Designing a nanobody against a Sphingomonas response regulator

Target, from a Sphingomonas DNA-binding NarL/FixJ family response regulator: MTELTLKGCSILVVEDEYLLAEELSAALAAESVQVVGPAATVEQGTAFLRDTPRLNGAILDVNLRGEPVFDLADMLAEQGVPFMFTTGYDASIIPDRFTHVARYEKPLRMSQIIKTMGQLSYDMKV

Starting nanobody (VHH): QVQLQESGGGLVQPGGSLRLSCAASGRTSGTVYTSWFRQAPGKEREFVAVAYRARGRTFYADSVQGRFTVSRDDAKNTVYLQMNSLKPEDTAVYYCAIDVKYSSGEHDLYWGQGTQVTVSS

The predicted pose of the binder on its target:
Amino acid sequence: MTELTLKGCSILVVEDEYLLAEELSAALAAESVQVVGPAATVEQGTAFLRDTPRLNGAILDVNLRGEPVFDLADMLAEQGVPFMFTTGYDASIIPDRFTHVARYEKPLRMSQIIKTMGQLSYDMKV
Amino acid sequence: QVQLQESGGGLVQPGGSLRLSCAASGRTSGTVYTSWFRQAPGKEREFVAVAYRARGRTFYADSVQGRFTVSRDDAKNTVYLQMNSLKPEDTAVYYCAIDVKYSSGEHDLYWGQGTQVTVSS
């Protein structure tokens, strides 16, 4: 785990539940991640993406209120920025084009989130 | 409209290697990524690897990390999956899929027909 670490990475968090956003941010910061956001809306997340040219990853809440998060996910994919989804119980709204994307149901296990993001961010070559 | 054709599957002994190809034809200029999935009998289809167009980014499932390598040859419009150190649990039909974005902003996901990989002594 320590050799596949997030140290020095910039990771965008898009989550509109305040306590969960803080919990995700704290878990990432404990791994020496520069947390981008957290953003509570797609608009805020999009602005952060535009303002962070070295973004290494993103964690996107599928159940974000307002606009669907999937337009932001498309922007990340087009820029080669790895990402994962967090979901409530029903993940059936995730478009088929994201079938390769890791998704974790709430309540989240932070150790699993850190592991997954570490794997996604470490494999930036090839 | 895009068509995908997987090839390179076959029977191989444990510890062996195979190289799968996913050849794309049609309108592929808006390719966002090409991915590999596999489906073993009686199981759900699972993610294996993805190659994004941008930045040459690739990602792998835990079960294949370090053993499989995805690569692309843009001149041939083909993505490869090099599978080394094959295990019986790698036995499955392997599918490729391609996400293509059009100028309208809409995406289409295309799937190949699949190629069988069997790892057995």

The site includes a target helix bearing D74, A77, E78 and Q79, the adjoining G80 and P82, a loop spanning D96 to H100, and a helix bearing L120, D123 and M124. All structures and outcomes here are computed predictions, so experiments might show something different.

Numbering is sequential along each chain, and residues below belong to the binder unless marked as the target's. The baseline is the best design so far.

Trial 1. Problem: K101 in CDR3 forms a salt bridge with target E78. Does K101F gain or lose affinity against the baseline? Solution: Predicted affinity drops sharply. No reliable binding pose emerges, probably because phenylalanine cannot pair with the acidic side chain.

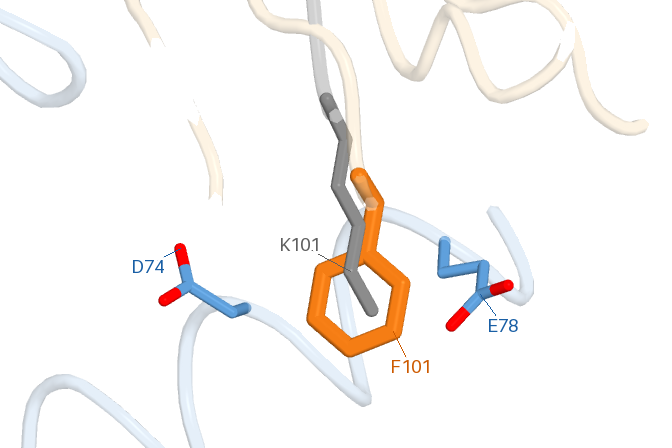
K101F is shown with the old side chain gray, the new one orange, and target D74 and E78 blue. Here and below, any dashes link polar atoms that lie close in one sampled model; the text counts only contacts that most of the models share.

Trial 2. Problem: Is there any benefit from K101R, at the same salt bridge? Solution: Neither benefit nor harm is predicted, and lysine stays. Arginine also bridges to target E78, suggesting that positive charge matters more than exact shape.

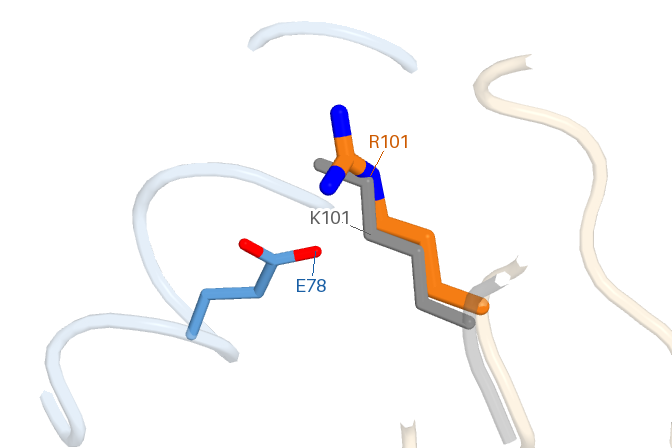
K101R is shown beside target E78.

Trial 3. Problem: Y33 in CDR1 rests against target H100 and hydrogen-bonds to the backbone of target R97. How would Y33F change the interaction? Solution: It is predicted to strengthen it, and joins the baseline. F33 packs against both residues, so the hydroxyl's bond may not have repaid the cost of shedding water.

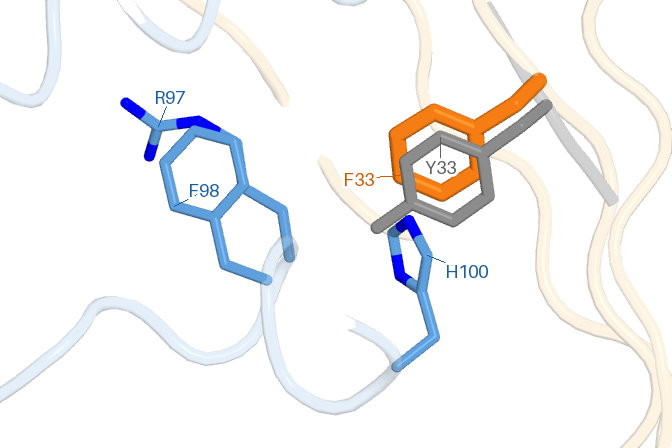
Y33F is shown with target R97, F98 and H100.

Trial 4. Problem: In CDR2, Y52 touches target A77 and hydrogen-bonds to target H100, and A54 meets target Q79. K101 pairs with target E78. Is Y52S + A54K + K101H cause for concern? Solution: Yes, predicted binding is far worse, with no dependable pose. Losing both the aromatic ring and the firm charge at 101 could be responsible, but the effects cannot be separated.

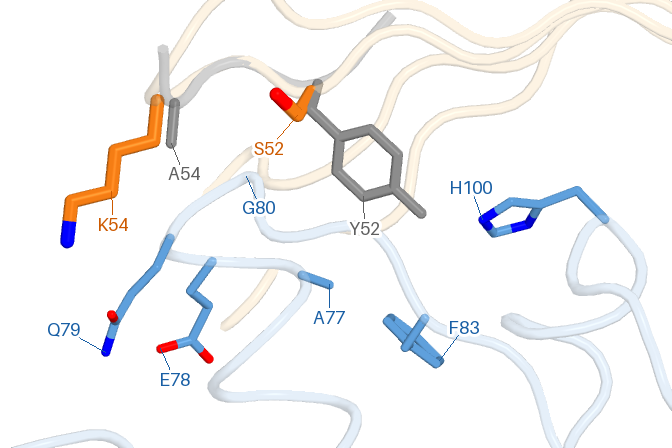
Y52S and A54K are laid onto the earlier pose near target A77, Q79 and H100.

Trial 5. Problem: V32 in CDR1 lies against target A77 and E78, while Y52 and A54 sit as before. Does V32Y + Y52T + A54R gain or lose affinity? Solution: It loses heavily in the prediction and cannot be placed confidently. Two larger side chains may crowd the target helix, though no single replacement can be blamed.

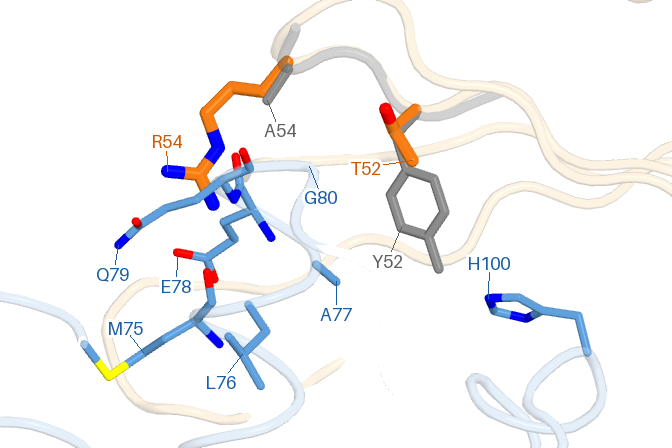
Y52T and A54R are laid onto the earlier pose near target A77, Q79 and H100.

Trial 6. Problem: F59 in CDR2 contacts target P82 and L120. Does F59V offer any benefit? Solution: Yes, a predicted benefit, and it is carried forward. V59 keeps only target L120, while Y52 gains target G80. The smaller side chain may let CDR2 settle more comfortably.

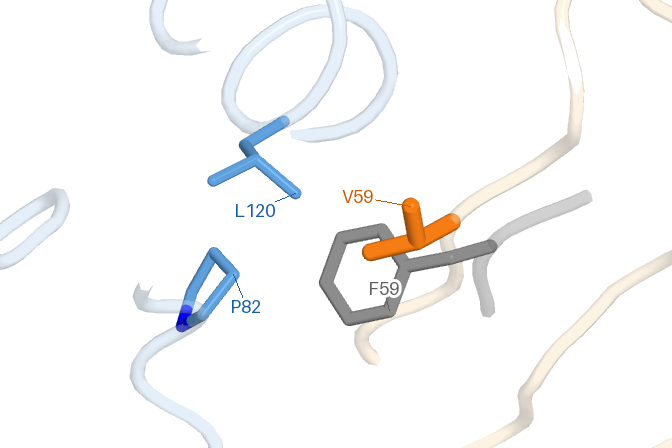
F59V is shown with target P82 and L120.

Trial 7. Problem: F33 now touches target H100, V59 touches target L120, and Y102 in CDR3 has no lasting contact. How would F33Y + V59F + Y102D change the interaction? Solution: It is expected to weaken it. Y33 regains its backbone bond and H107 bonds to target E78, but Y52 loses target G80, and D102 stays unengaged. Undoing two favorable replacements is the likeliest cause.

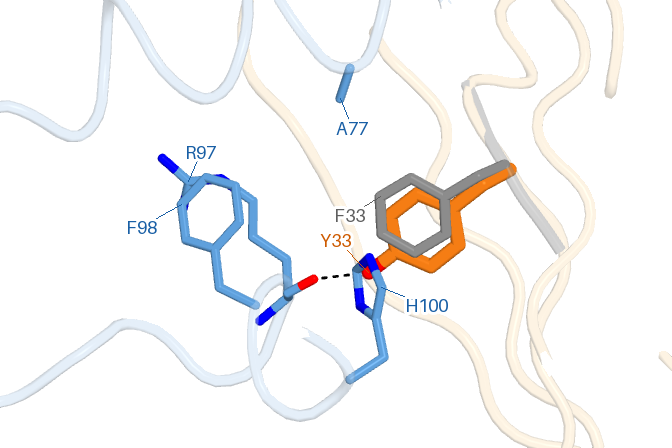
F33Y is shown with target A77, R97 and H100.

Trial 8. Problem: V32 meets target A77 and E78, Y52 meets target A77, G80 and H100, and T58 in CDR2 hydrogen-bonds to target D123. Should V32S + Y52S + T58N worry a designer? Solution: Yes, modelled binding worsens greatly, leaving no convincing pose. Two small polar serines plausibly remove too much packing surface, although T58N may contribute.

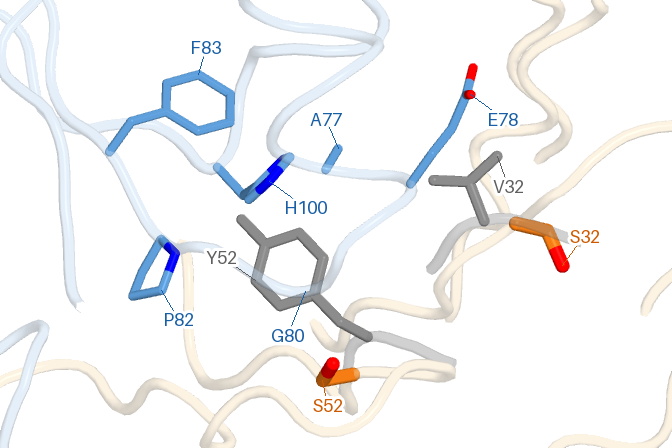
V32S and Y52S are laid onto the earlier pose near target A77, E78 and H100.

Trial 9. Problem: A54 sits against target Q79. Does A54V gain or lose affinity? Solution: It loses predicted affinity, even though V54 also reaches target E78 and H107 gains a hydrogen bond to that residue. The contacts do not explain the loss, but a branched side chain may fit this spot poorly.

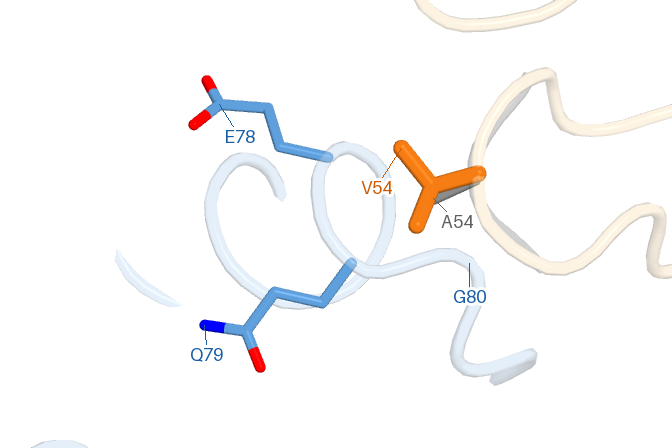
A54V is shown with target E78, Q79 and G80.

Trial 10. Problem: R55 in CDR2 hydrogen-bonds to the target backbone at P53 and Q79, while Y52 and T58 bond to target H100 and D123, respectively. Is there any benefit from Y52W + R55T + T58S? Solution: None; it is a large predicted liability. The nanobody shifts, putting W52 near target L64 and G66 to P68, and T55 on target G66, with S58 unengaged. The original placement probably depends on some of the replaced side chains.

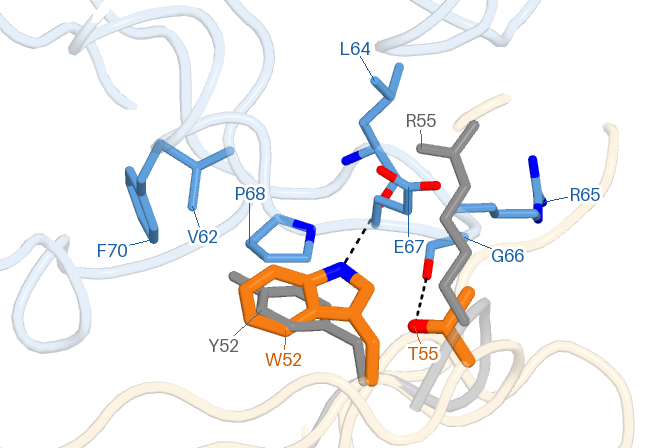
Y52W and R55T are shown near target L64, G66 and F70, with the old binder laid onto the new pose.

Trial 11. Problem: R57 in CDR2 leans on target G80 and M124. How would R57F change the interaction? Solution: Predicted binding hardly changes, so the baseline stands. F57 covers target P82 and M124, perhaps offsetting losses elsewhere, including the bond from T58 to target D123.

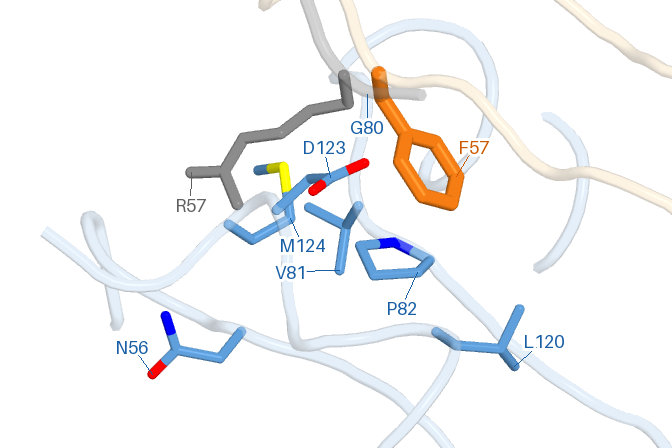
R57F is shown with target G80, P82, D123 and M124.

Trial 12. Problem: F33 rests on target H100. Is F33R cause for concern? Solution: Yes, binding is predicted to worsen severely, and the pose becomes uncertain. A long, charged side chain is probably costly to bury where even a hydroxyl is disfavored.

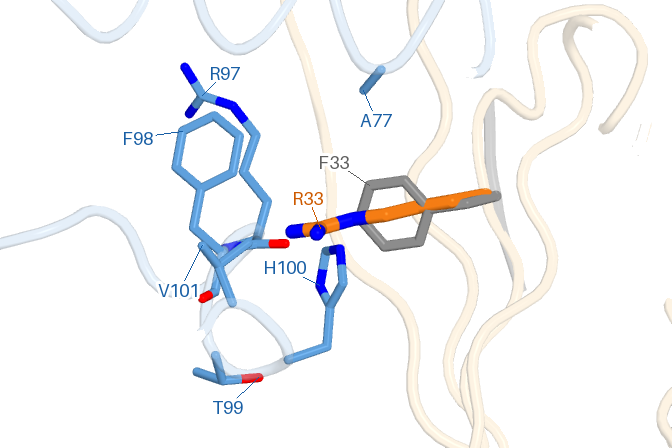
F33R is laid onto the earlier pose near target A77, R97 and H100.

Trial 13. Problem: At that same contact, does F33L gain or lose affinity? Solution: Neither; predicted affinity is about conserved, and F33 stays. L33 still touches target H100, although Y52 loses its bond there and other CDR2 contacts rearrange. Position 33 seems to need nonpolar bulk more than a ring.

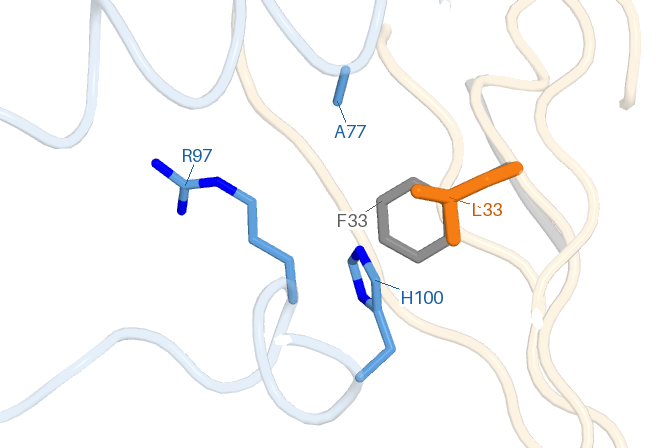
F33L is shown with target A77, R97 and H100.

Trial 14. Problem: V32 touches target A77 and E78, R55 bonds to the target backbone, and K101 pairs with target E78. Does V32R + R55L + K101R bring any benefit? Solution: No, computed binding is far poorer, with no trustworthy pose. Since K101R alone is tolerated, suspicion falls on the other two replacements.

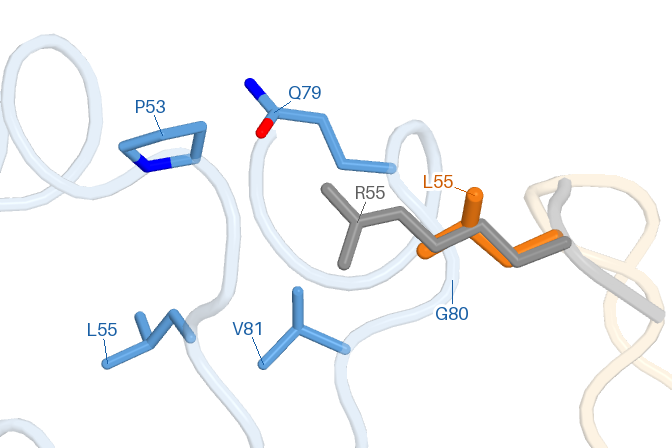
R55L is laid onto the earlier pose near target P53, Q79 and G80.

Trial 15. Problem: L109 in CDR3 lies against target D96 and R97. How would L109R change the interaction? Solution: Little change is predicted, and leucine is retained. R109 only grazes those residues, suggesting that close packing here contributes little.

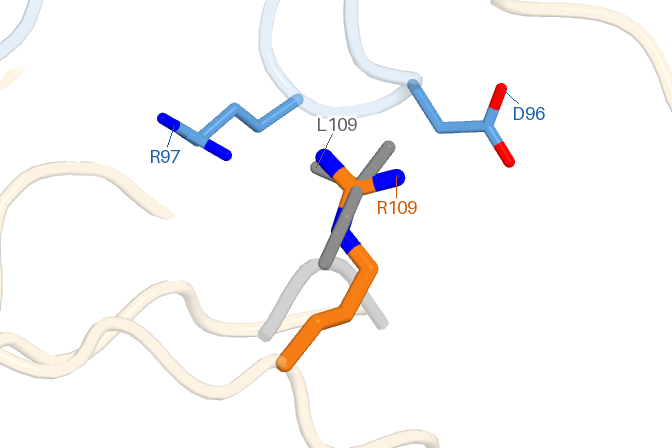
L109R is shown with target D96 and R97.

Trial 16. Problem: R57 contacts target G80 and M124. In CDR3, D99 touches target R97 and D108 has no stable contact. Should R57Y + D99N + D108P worry a designer? Solution: No, it is predicted to enhance binding and becomes the baseline. Y57 meets target P82 and D123, N99 keeps target R97, and P108 remains out of steady contact. H107 gains a hydrogen bond to target E78, while T58 loses its own to target D123. Better ring packing or a stiffer CDR3 could help, but no replacement is isolated.

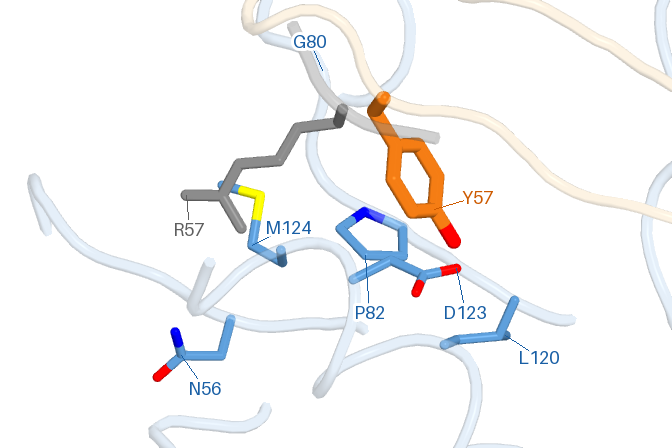
R57Y is shown with target G80, P82, D123 and M124.

Trial 17. Problem: A54 still adjoins target Q79. Does A54L gain or lose affinity? Solution: It loses predicted affinity. L54 touches only that same residue, and, as with valine, the extra bulk may be hard to accommodate.

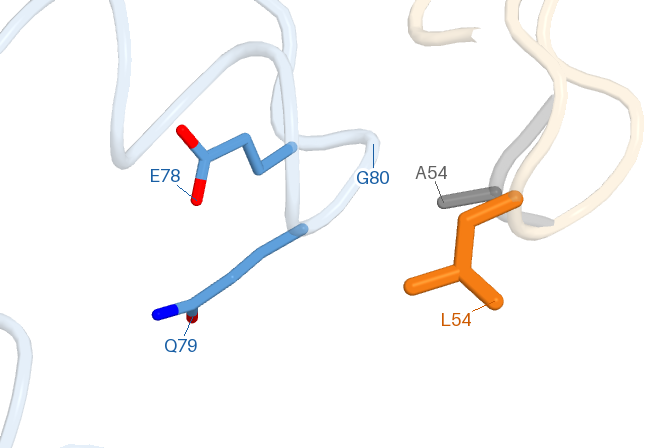
A54L is shown with target E78, Q79 and G80.

Trial 18. Problem: V32 nestles against target A77 and E78. Is there any benefit from V32H? Solution: None; it is a major predicted liability. H32 trades target A77 for D74, and the H107 hydrogen bond moves from target E78 to D74. A polar ring probably suits the alanine's methyl group less well than compact valine does.

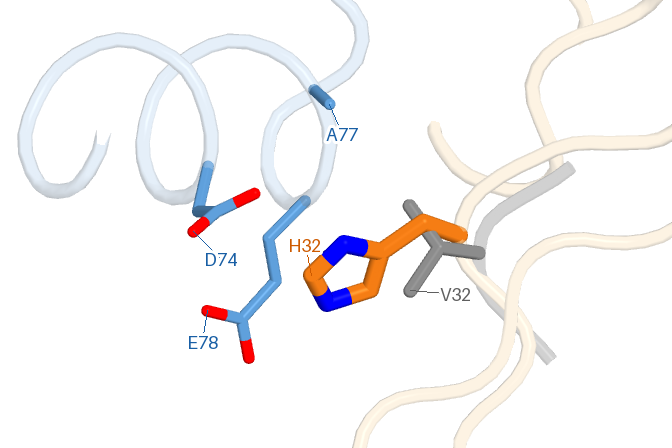
V32H is shown with target D74, A77 and E78.

The best design overall comes from trial 16, carries Y33F + R57Y + F59V + D99N + D108P, and is predicted to bind far better than the start, with a confidently modelled interface.

Final sequence: QVQLQESGGGLVQPGGSLRLSCAASGRTSGTVFTSWFRQAPGKEREFVAVAYRARGYTVYADSVQGRFTVSRDDAKNTVYLQMNSLKPEDTAVYYCAINVKYSSGEHPLYWGQGTQVTVSS

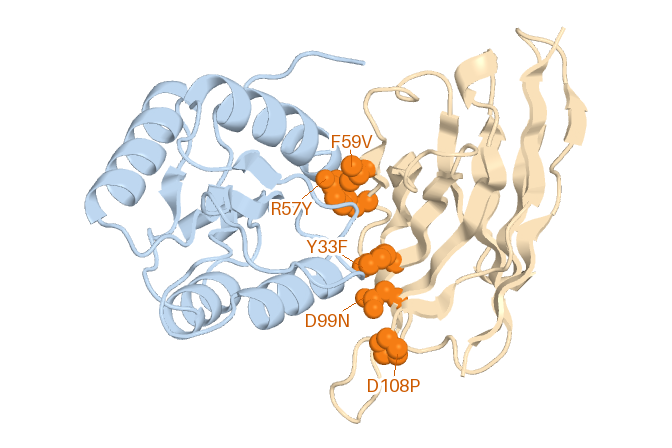
The final complex shows the target in pale blue and the binder in pale orange, with side chains that differ from the start as orange spheres.

The predictions favor a binder that grips the target around A77, E78 and H100. That calls for lysine or arginine at binder position 101, phenylalanine or leucine at 33, compact valine at 32 and small alanine at 54. Y52 and R55 also look worth keeping, though they are replaced only in combinations. Toward target P82, L120 and D123, the predictions favor valine at binder position 59 and tyrosine at 57, the latter tested only alongside N99 and P108.

They disfavor removing the charge at 101, placing a hydroxyl or charge at 33, enlarging 54, and putting histidine at 32. An added contact or hydrogen bond does not by itself mean stronger predicted binding.